Side-chain replacements in a nanobody directed at a Deinococcus cupin protein

The target was a cupin domain-containing protein from Deinococcus, possibly a single domain of it: MSIKTELSPVHLLELAAQASELPWQHVASHGADHRVRLSVTHGAGVWHHHPNTSETFVVLEGTLHLEFEAGPAVTLKAGDLLCVPQGVVHRSRSEERCVSLSVETLAPEVVLEPHLETHLEDNI

The starting nanobody, numbered sequentially like the target, was: EVQLQASGGGLVQAGGSLRLSCAASGRTFRTAVIAWFRQAPGKEREFVTAIGWYEQETSYTDSVKGRFTISRDNAKNTVYLEMNSLKPEDTAVYYCATSRRYNINGASQPERYEYWGQGTQVTVSS

Structure prediction before any mutation:
Amino acid sequence: MSIKTELSPVHLLELAAQASELPWQHVASHGADHRVRLSVTHGAGVWHHHPNTSETFVVLEGTLHLEFEAGPAVTLKAGDLLCVPQGVVHRSRSEERCVSLSVETLAPEVVLEPHLETHLEDNI
Amino acid sequence: EVQLQASGGGLVQAGGSLRLSCAASGRTFRTAVIAWFRQAPGKEREFVTAIGWYEQETSYTDSVKGRFTISRDNAKNTVYLEMNSLKPEDTAVYYCATSRRYNINGASQPERYEYWGQGTQVTVSS
């Protein structure tokens, strides 16, 4: 008896449409050494970095702004990709609903940078 | 300085339910993870469950899966632990802990947590 592997696509935009409350995240796929995380967001994320992985952003719908502690913000439209290197402090922001992927290691570590948050942004 | 306050413990009969709360005091805090640990008399402190802030991932120890649910209310800076179908072996002091650093593979390791709350006693009678 042999074990047969069946492969099926993940329908990312159909999954994203299931998001009822934002922000919404779902690990859509696991590889041997990486995962693909689907996000649906509206508004600003928090300042943070990942000491053990880069994070490659791919925008599927809408517009994502990536802000950095050092350097200018980068705007990603649908179809755009940007790799944020390991250890780079950043946050995301979208004025409207945005659907994006993050490609990252299997168990990413998240380190928050609360000193970069303003008073109004400290989870008010 | 961040202080965590665990509350909601008490005495309940087996099969009953309780909801624990973990709230931050002081200035607004940010955390990447909040976890519940418990310690029964004469035993080591053990991991119960954790919830991540940014990715909203949850993790549960096997003995509580399906019975306990962790949730987060960001508007109140509070994490809840809903405990259902309680058993006498759930009797323990329950502690909440938090860290600005989160990795799902390390969520069960108490050494990873920067701040610990005072415990709340949960007693489940037969």

All structures and effects on binding described here came from calculation, and none from experiment.

The first design put tryptophan in place of Glu57 in CDR2 and asparagine in place of Arg101 in CDR3. It was a far poorer predicted binder than the starting nanobody, which remained the template, the best design so far and the basis for the next. Glu57 had formed a salt bridge with target Arg35, while Arg101 had formed one with target Glu109 and lain against target Val111. Neither neutral replacement could keep such a charge pair, and no reliable pose was found.

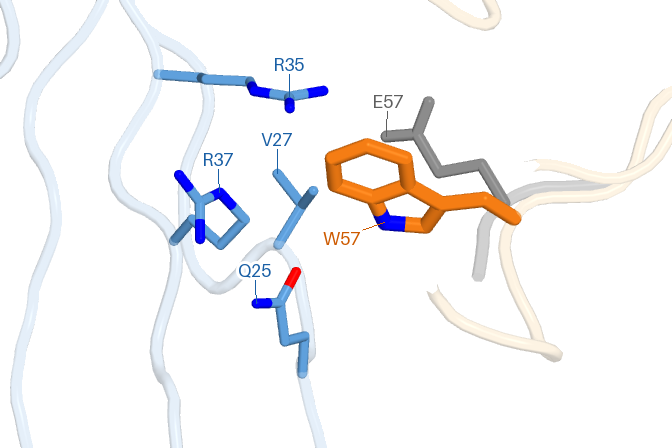
Tryptophan (orange) in place of Glu57 (gray), overlaid on the template's pose, with target Gln25, Val27, Arg35 and Arg37 in blue. Here and below, any dashes link polar atoms that lie close in one sampled model; the text goes by what most predictions agree on, which may be fewer bonds.

With aspartate in place of Thr31 and valine in place of Ala32, both in CDR1, and glycine in place of Arg100 in CDR3, the modelled interface deteriorated severely. In the template, Thr31 grazed target Leu112 and Ala32 rested on it, while Arg100 made a main-chain hydrogen bond to it and touched target Pro114. The design could not be placed with confidence. A charge beside the leucine, or a more flexible backbone at the hydrogen bond, may have been responsible.

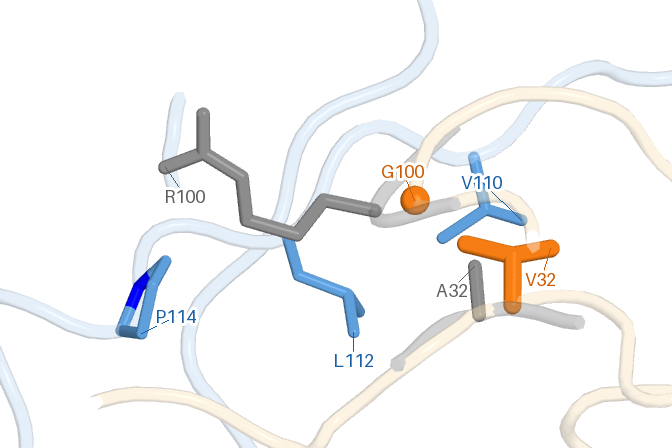
Glycine in place of Arg100 and valine in place of Ala32, with target Val110, Leu112 and Pro114.

Lysine in place of Arg30 in CDR1, with arginine in place of Tyr102 in CDR3, was predicted to weaken binding greatly. Arg30 had lain against target Val46, and the main chain of Tyr102 had been hydrogen-bonded to that of target Val110. The new pose was uncertain. Arginine could in principle make the same bond, so the tyrosine ring may have helped to hold the loop in position.

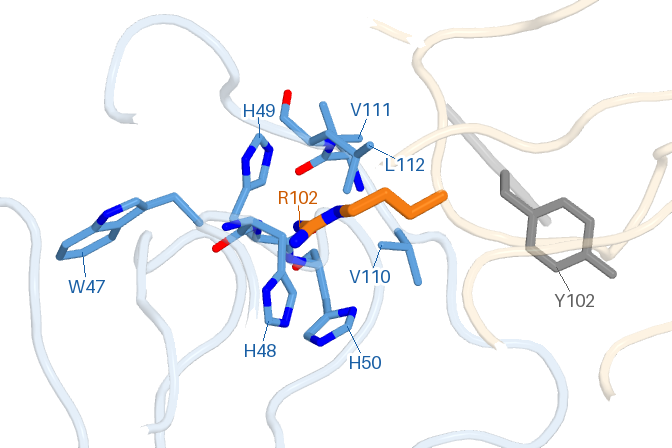
Arginine in place of Tyr102, overlaid on the template's pose, with target Trp47 to His50 and Val110 to Leu112.

Leucine in place of Arg101 and threonine in place of Tyr102 gave a much poorer predicted binder, with no dependable pose. Leucine might have preserved the nonpolar contact with target Val111, but not the salt bridge to target Glu109, and threonine removed the ring beside the bond to target Val110.

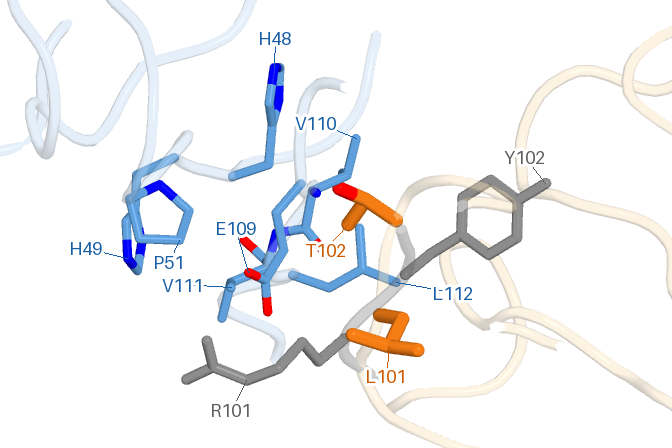
Threonine in place of Tyr102 and leucine in place of Arg101, overlaid on the template's pose, with target Glu109 to Leu112.

The next design carried glutamine in place of Tyr102 and threonine in place of its CDR3 neighbour Asn103, and the modelled interface deteriorated. Gln102 kept the main-chain bond to target Val110 and lay against that residue and target Leu112. Asn103 had hydrogen-bonded to the backbone of target Ala107 and rested on target Glu109, whereas threonine, lacking the amide, only brushed Glu109. The nanobody also shifted, and CDR1 lost contacts with target Val46, Leu112 and Asp122.

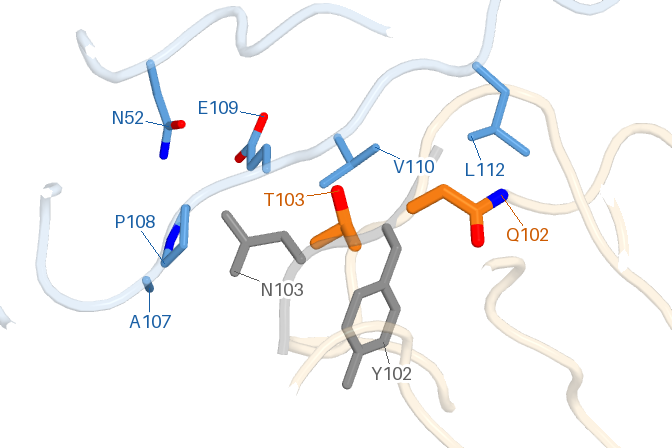
Glutamine in place of Tyr102 and threonine in place of Asn103, with target Ala107 to Val110 and Leu112.

Tyrosine in place of Arg30, again with threonine in place of Asn103, was predicted to weaken binding. The design put a rigid ring where a flexible chain had met target Val46, and removed the amide that bonded to target Ala107. Without a trustworthy pose, neither could be singled out.

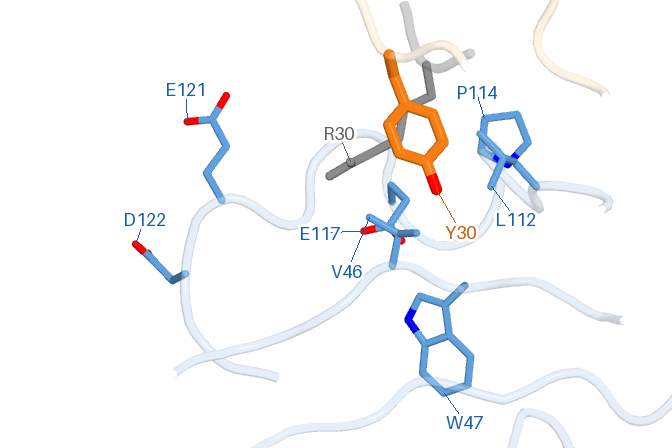
Tyrosine in place of Arg30, with target Val46, Leu112, Pro114 and Glu117.

Isoleucine in place of Thr28 and alanine in place of Arg30 in CDR1, with serine in place of Gln56 in CDR2, gave a better predicted binder, which became the template. Ile28 gave up the threonine's contacts with target Asp122 and Asn123, Ala30 met target Pro114 instead of Val46, and position 56 stayed peripheral. The nanobody settled differently, bringing its Arg27 against target Pro114, Phe29 against target Glu117 and Tyr54 against target Leu112. Shortening residue 30 may have allowed this fit.

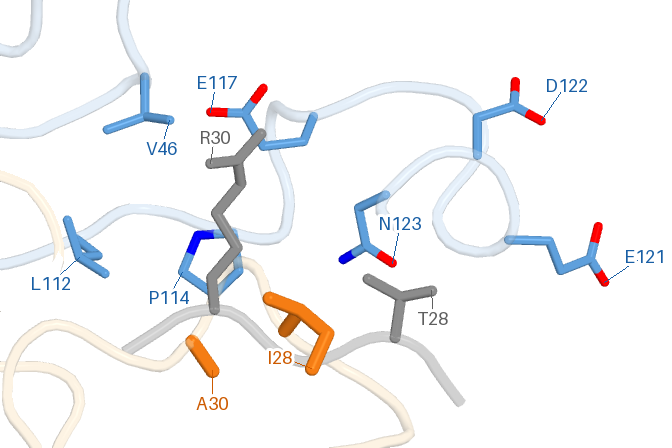
Alanine in place of Arg30 and isoleucine in place of Thr28, with target Val46, Pro114, Asp122 and Asn123.

On this template, tyrosine in place of Ala30, arginine in place of Tyr54 in CDR2 and glutamate in place of Arg101 were predicted to weaken binding sharply. Ala30 had touched target Pro114, Tyr54 had covered target Val46 and Leu112, and Arg101 had lain on target Val111. No credible pose emerged. A charge on the nonpolar patch and an acid near target Glu109 were both plausible liabilities.

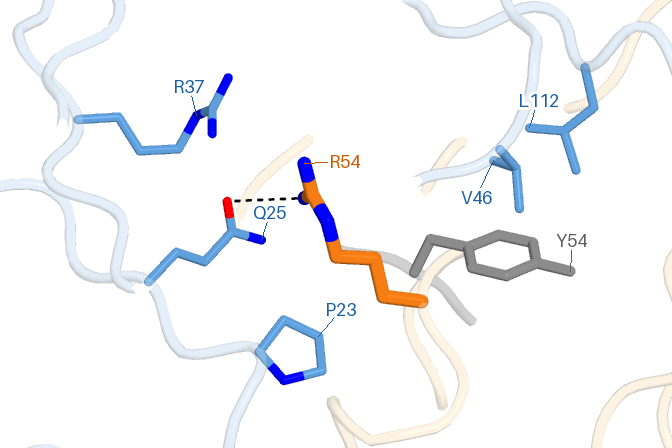
Arginine in place of Tyr54, with target Gln25, Arg37, Val46 and Leu112.

The next replacements, serine in place of Phe29 and isoleucine in place of Thr31, both in CDR1, improved the modelled interface and were carried forward. Ser29 kept the phenylalanine's contacts with target Pro114 and Glu117 but not those with target Val46 and Asn123. Ile31, like threonine, only skimmed target Leu112, and the binder's Glu55 lost a salt bridge to target Arg37. The contacts did not explain the gain.

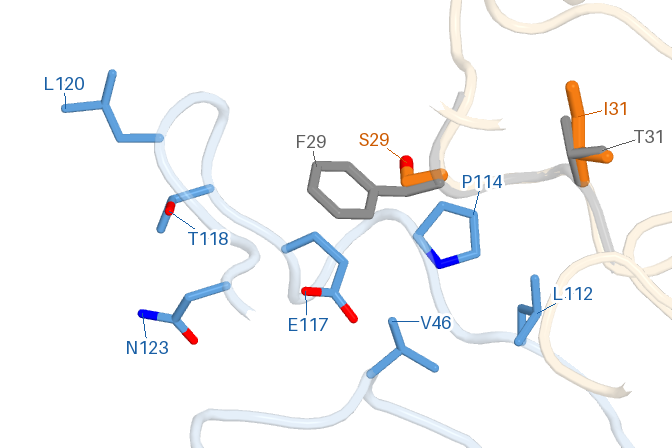
Serine in place of Phe29 and isoleucine in place of Thr31, with target Val46, Leu112, Pro114 and Glu117.

Lysine in place of Arg101 and leucine in place of Tyr102 made a far poorer predicted binder, whose pose was unresolved. The original residues had lain against target Val111 and bonded to the backbone of target Val110, respectively. Keeping a positive charge and a hydrophobic side chain was not enough, which suggested that shape mattered at one or both positions.

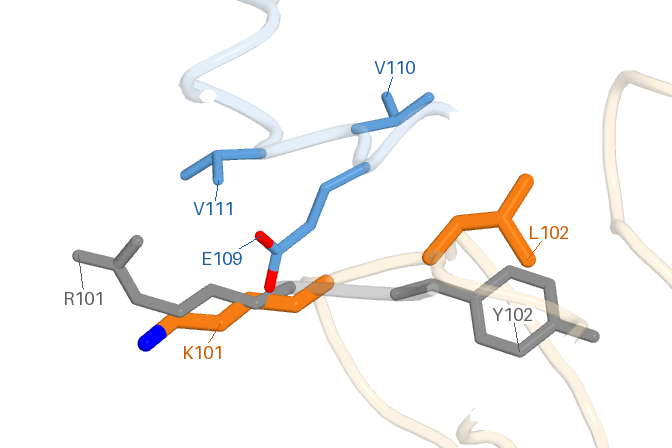
Lysine in place of Arg101 and leucine in place of Tyr102, with target Glu109, Val110 and Val111.

Asparagine in place of Ala32 and phenylalanine in place of Tyr54 left predicted binding essentially unchanged, and the template was retained. Asn32 still touched target Leu112 and added a hydrogen bond to the backbone of target Val110, without net benefit. Phe54 covered target Val46 and Leu112 as tyrosine had, so the hydroxyl appeared dispensable.

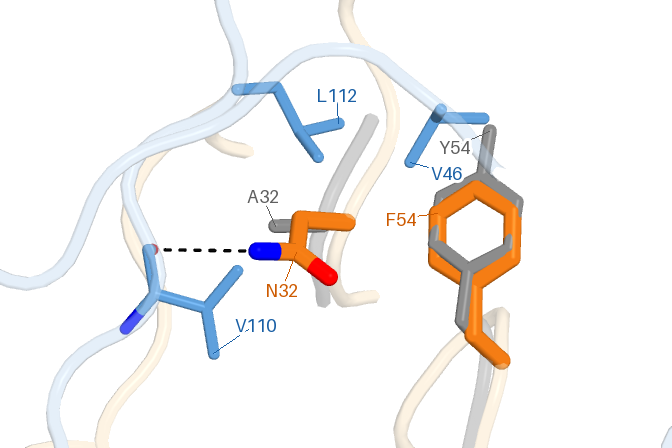
Phenylalanine in place of Tyr54 and asparagine in place of Ala32, with target Val46, Val110 and Leu112.

Asparagine in place of Gly52 and aspartate in place of Ser56, both in CDR2, were predicted to strengthen binding, and this design became the template. Neither position contacted the target consistently, before or after. The neighbouring Glu55, however, regained its salt bridge with target Arg37, so the replacements may have acted through the conformation of the loop.

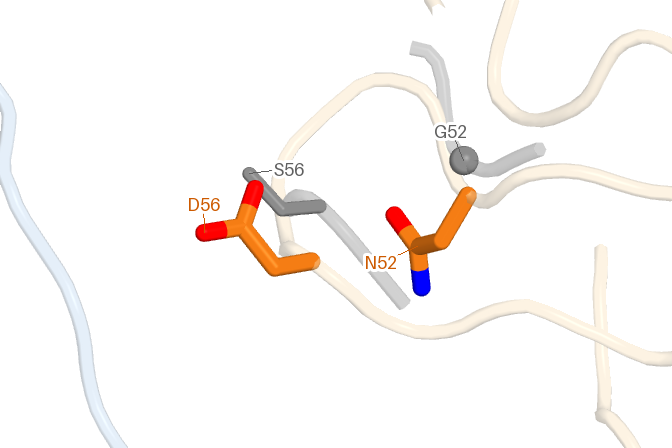
Aspartate in place of Ser56 and asparagine in place of Gly52, with no target residue near enough to be drawn.

With tryptophan in place of Ser29 and glutamine in place of Glu57, the modelled interface neither improved nor deteriorated, and the template stood. The large ring reached beyond target Pro114 to Glu117, Glu121 and Asp122, while residue 57 stayed at the fringe of target Arg35. The binder's Glu55 lost its bridge to target Arg37 but also moved clear of the like-charged target Glu104. These changes may have offset one another.

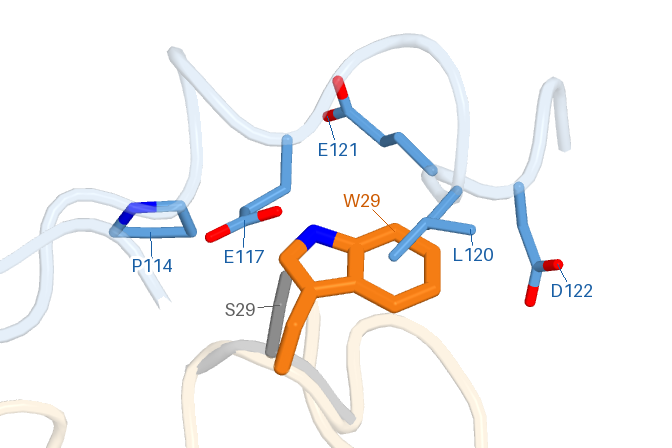
Tryptophan in place of Ser29, with target Pro114, Glu117, Glu121 and Asp122.

Phenylalanine in place of Tyr54, now with isoleucine in place of Asn105 in CDR3, gave an equivalent predicted binder and was not carried forward. The ring again covered target Val46 and Leu112. Ile105 made fuller contact with target Ala107 than asparagine had, to no evident advantage.

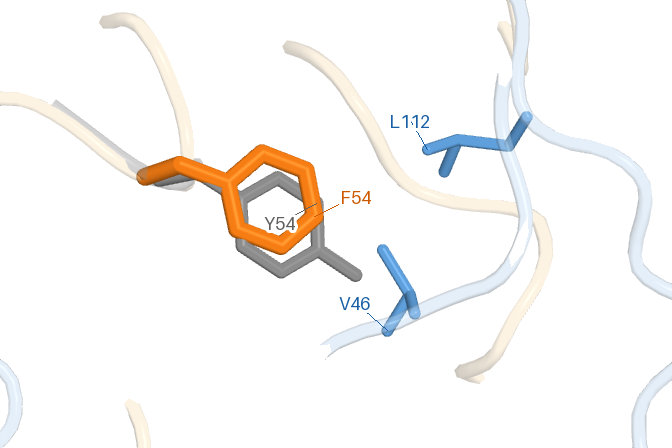
Phenylalanine in place of Tyr54, with target Val46 and Leu112.

Tryptophan in place of both Ala30 and Asn103 caused the modelled interface to deteriorate drastically, leaving no convincing pose. The small alanine had fitted against target Pro114, and the asparagine had bonded to the backbone of target Ala107. Either site may have been unable to accommodate an indole ring.

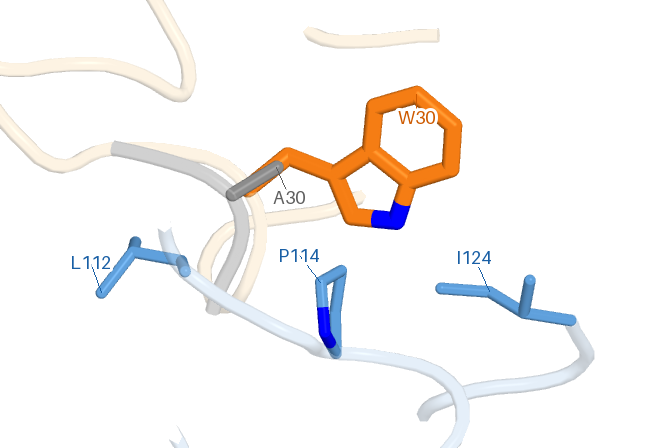
Tryptophan in place of Ala30, with target Leu112, Pro114 and Ile124.

A design with isoleucine in place of Arg27 in CDR1 and valine in place of Tyr54 was a much poorer predicted binder. Ile27 scarcely reached target Pro114, on which arginine had rested. Val54 made a hydrogen bond to target Gln25 through its backbone but no longer covered target Val46 and Leu112. Both side chains were probably too short to reach their nonpolar partners well.

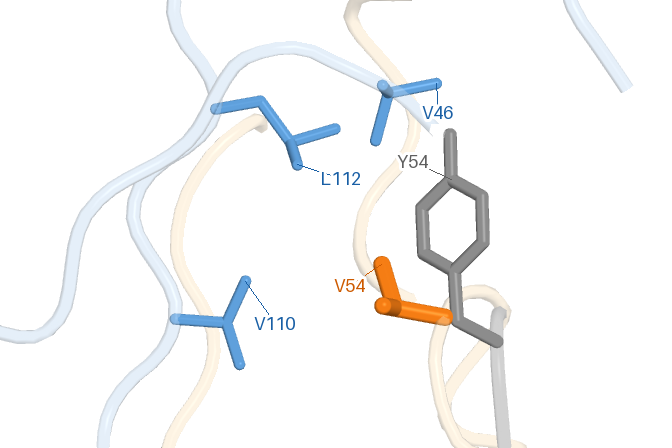
Valine in place of Tyr54, with target Val46, Val110 and Leu112.

Glutamate in place of Ala30, alanine in place of Glu55 in CDR2 and serine in place of Asn103 were together predicted to weaken binding. Glu30 still touched target Pro114, but Ala55 forfeited the salt bridges to target Arg35 and Arg37. Ser103 stayed against target Glu109 without bonding to target Ala107. The binder's Arg27 also left target Pro114, and its Arg100 lost a hydrogen bond to the backbone of target Leu112. A new salt bridge between binder Arg112 and target Glu109 apparently did not compensate.

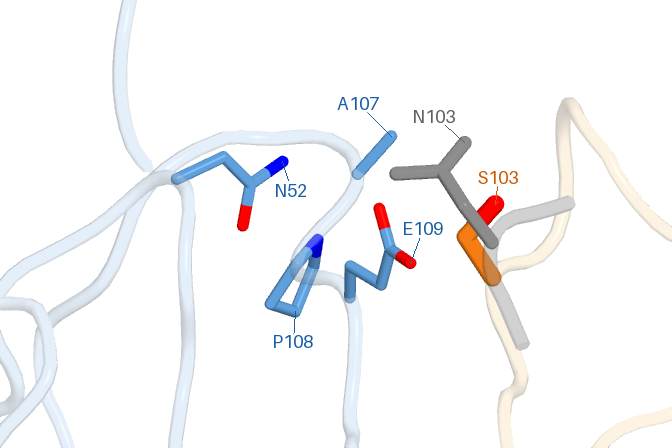
Serine in place of Asn103, with target Asn52, Ala107, Pro108 and Glu109.

Phenylalanine in place of Ser29 and tyrosine in place of Ala30 were predicted to weaken binding greatly. Tyr30 kept the contact with target Pro114, but Phe29 traded it for target Val46, Glu117 and Leu120, and the binder's Arg27 lost it too. Since tryptophan had been tolerated at position 29, bulk at position 30, or two adjacent rings, seemed the likelier cause.

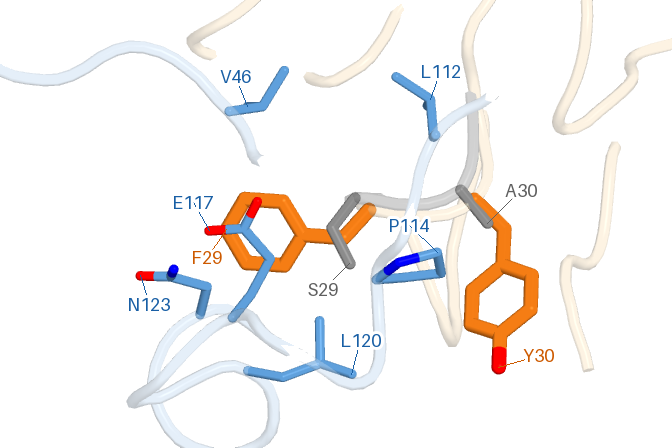
Phenylalanine in place of Ser29 and tyrosine in place of Ala30, with target Val46, Pro114, Glu117 and Leu120.

The best design overall differed from the starting nanobody by Ile28, Ser29, Ala30, Ile31, Asn52 and Asp56. It was a far better predicted binder, with a confidently modelled interface, and had this sequence: EVQLQASGGGLVQAGGSLRLSCAASGRISAIAVIAWFRQAPGKEREFVTAINWYEDETSYTDSVKGRFTISRDNAKNTVYLEMNSLKPEDTAVYYCATSRRYNINGASQPERYEYWGQGTQVTVSS

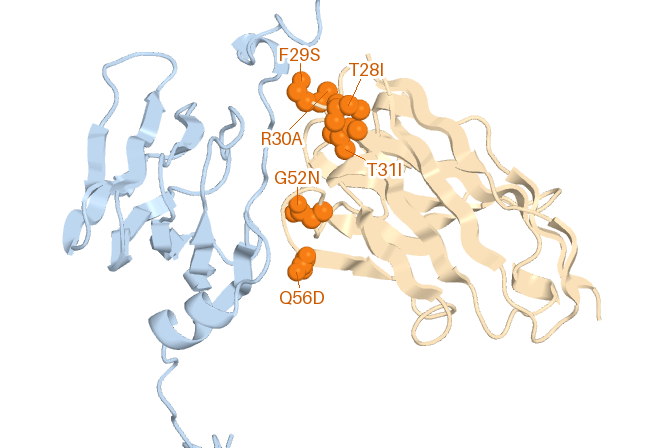
The final complex, with the target in pale blue, the nanobody in pale orange and the side chains that differ from the start as orange spheres.

The predictions favored a binder whose CDR3 followed the target's stretch from Ala107 to Leu112. Binder Arg100 and Tyr102 supplied main-chain hydrogen bonds to target Leu112 and Val110, Arg101 lay on target Val111, and the amide of Asn103 bonded to the backbone of target Ala107. Every design that altered one of these binder residues fared worse, although replacements were never tested singly.

Elsewhere, the predictions favored an aromatic ring, tyrosine or phenylalanine, at binder position 54 over target Val46 and Leu112, and glutamate at position 55 facing target Arg35 and Arg37. Against target Pro114 they favored the long Arg27 and a small residue at position 30, whereas position 29 accepted serine or tryptophan. They argued against bulk at positions 30 and 103, against a short or charged side chain at position 54, and against adding peripheral contacts at the expense of the CDR3 hydrogen bonds.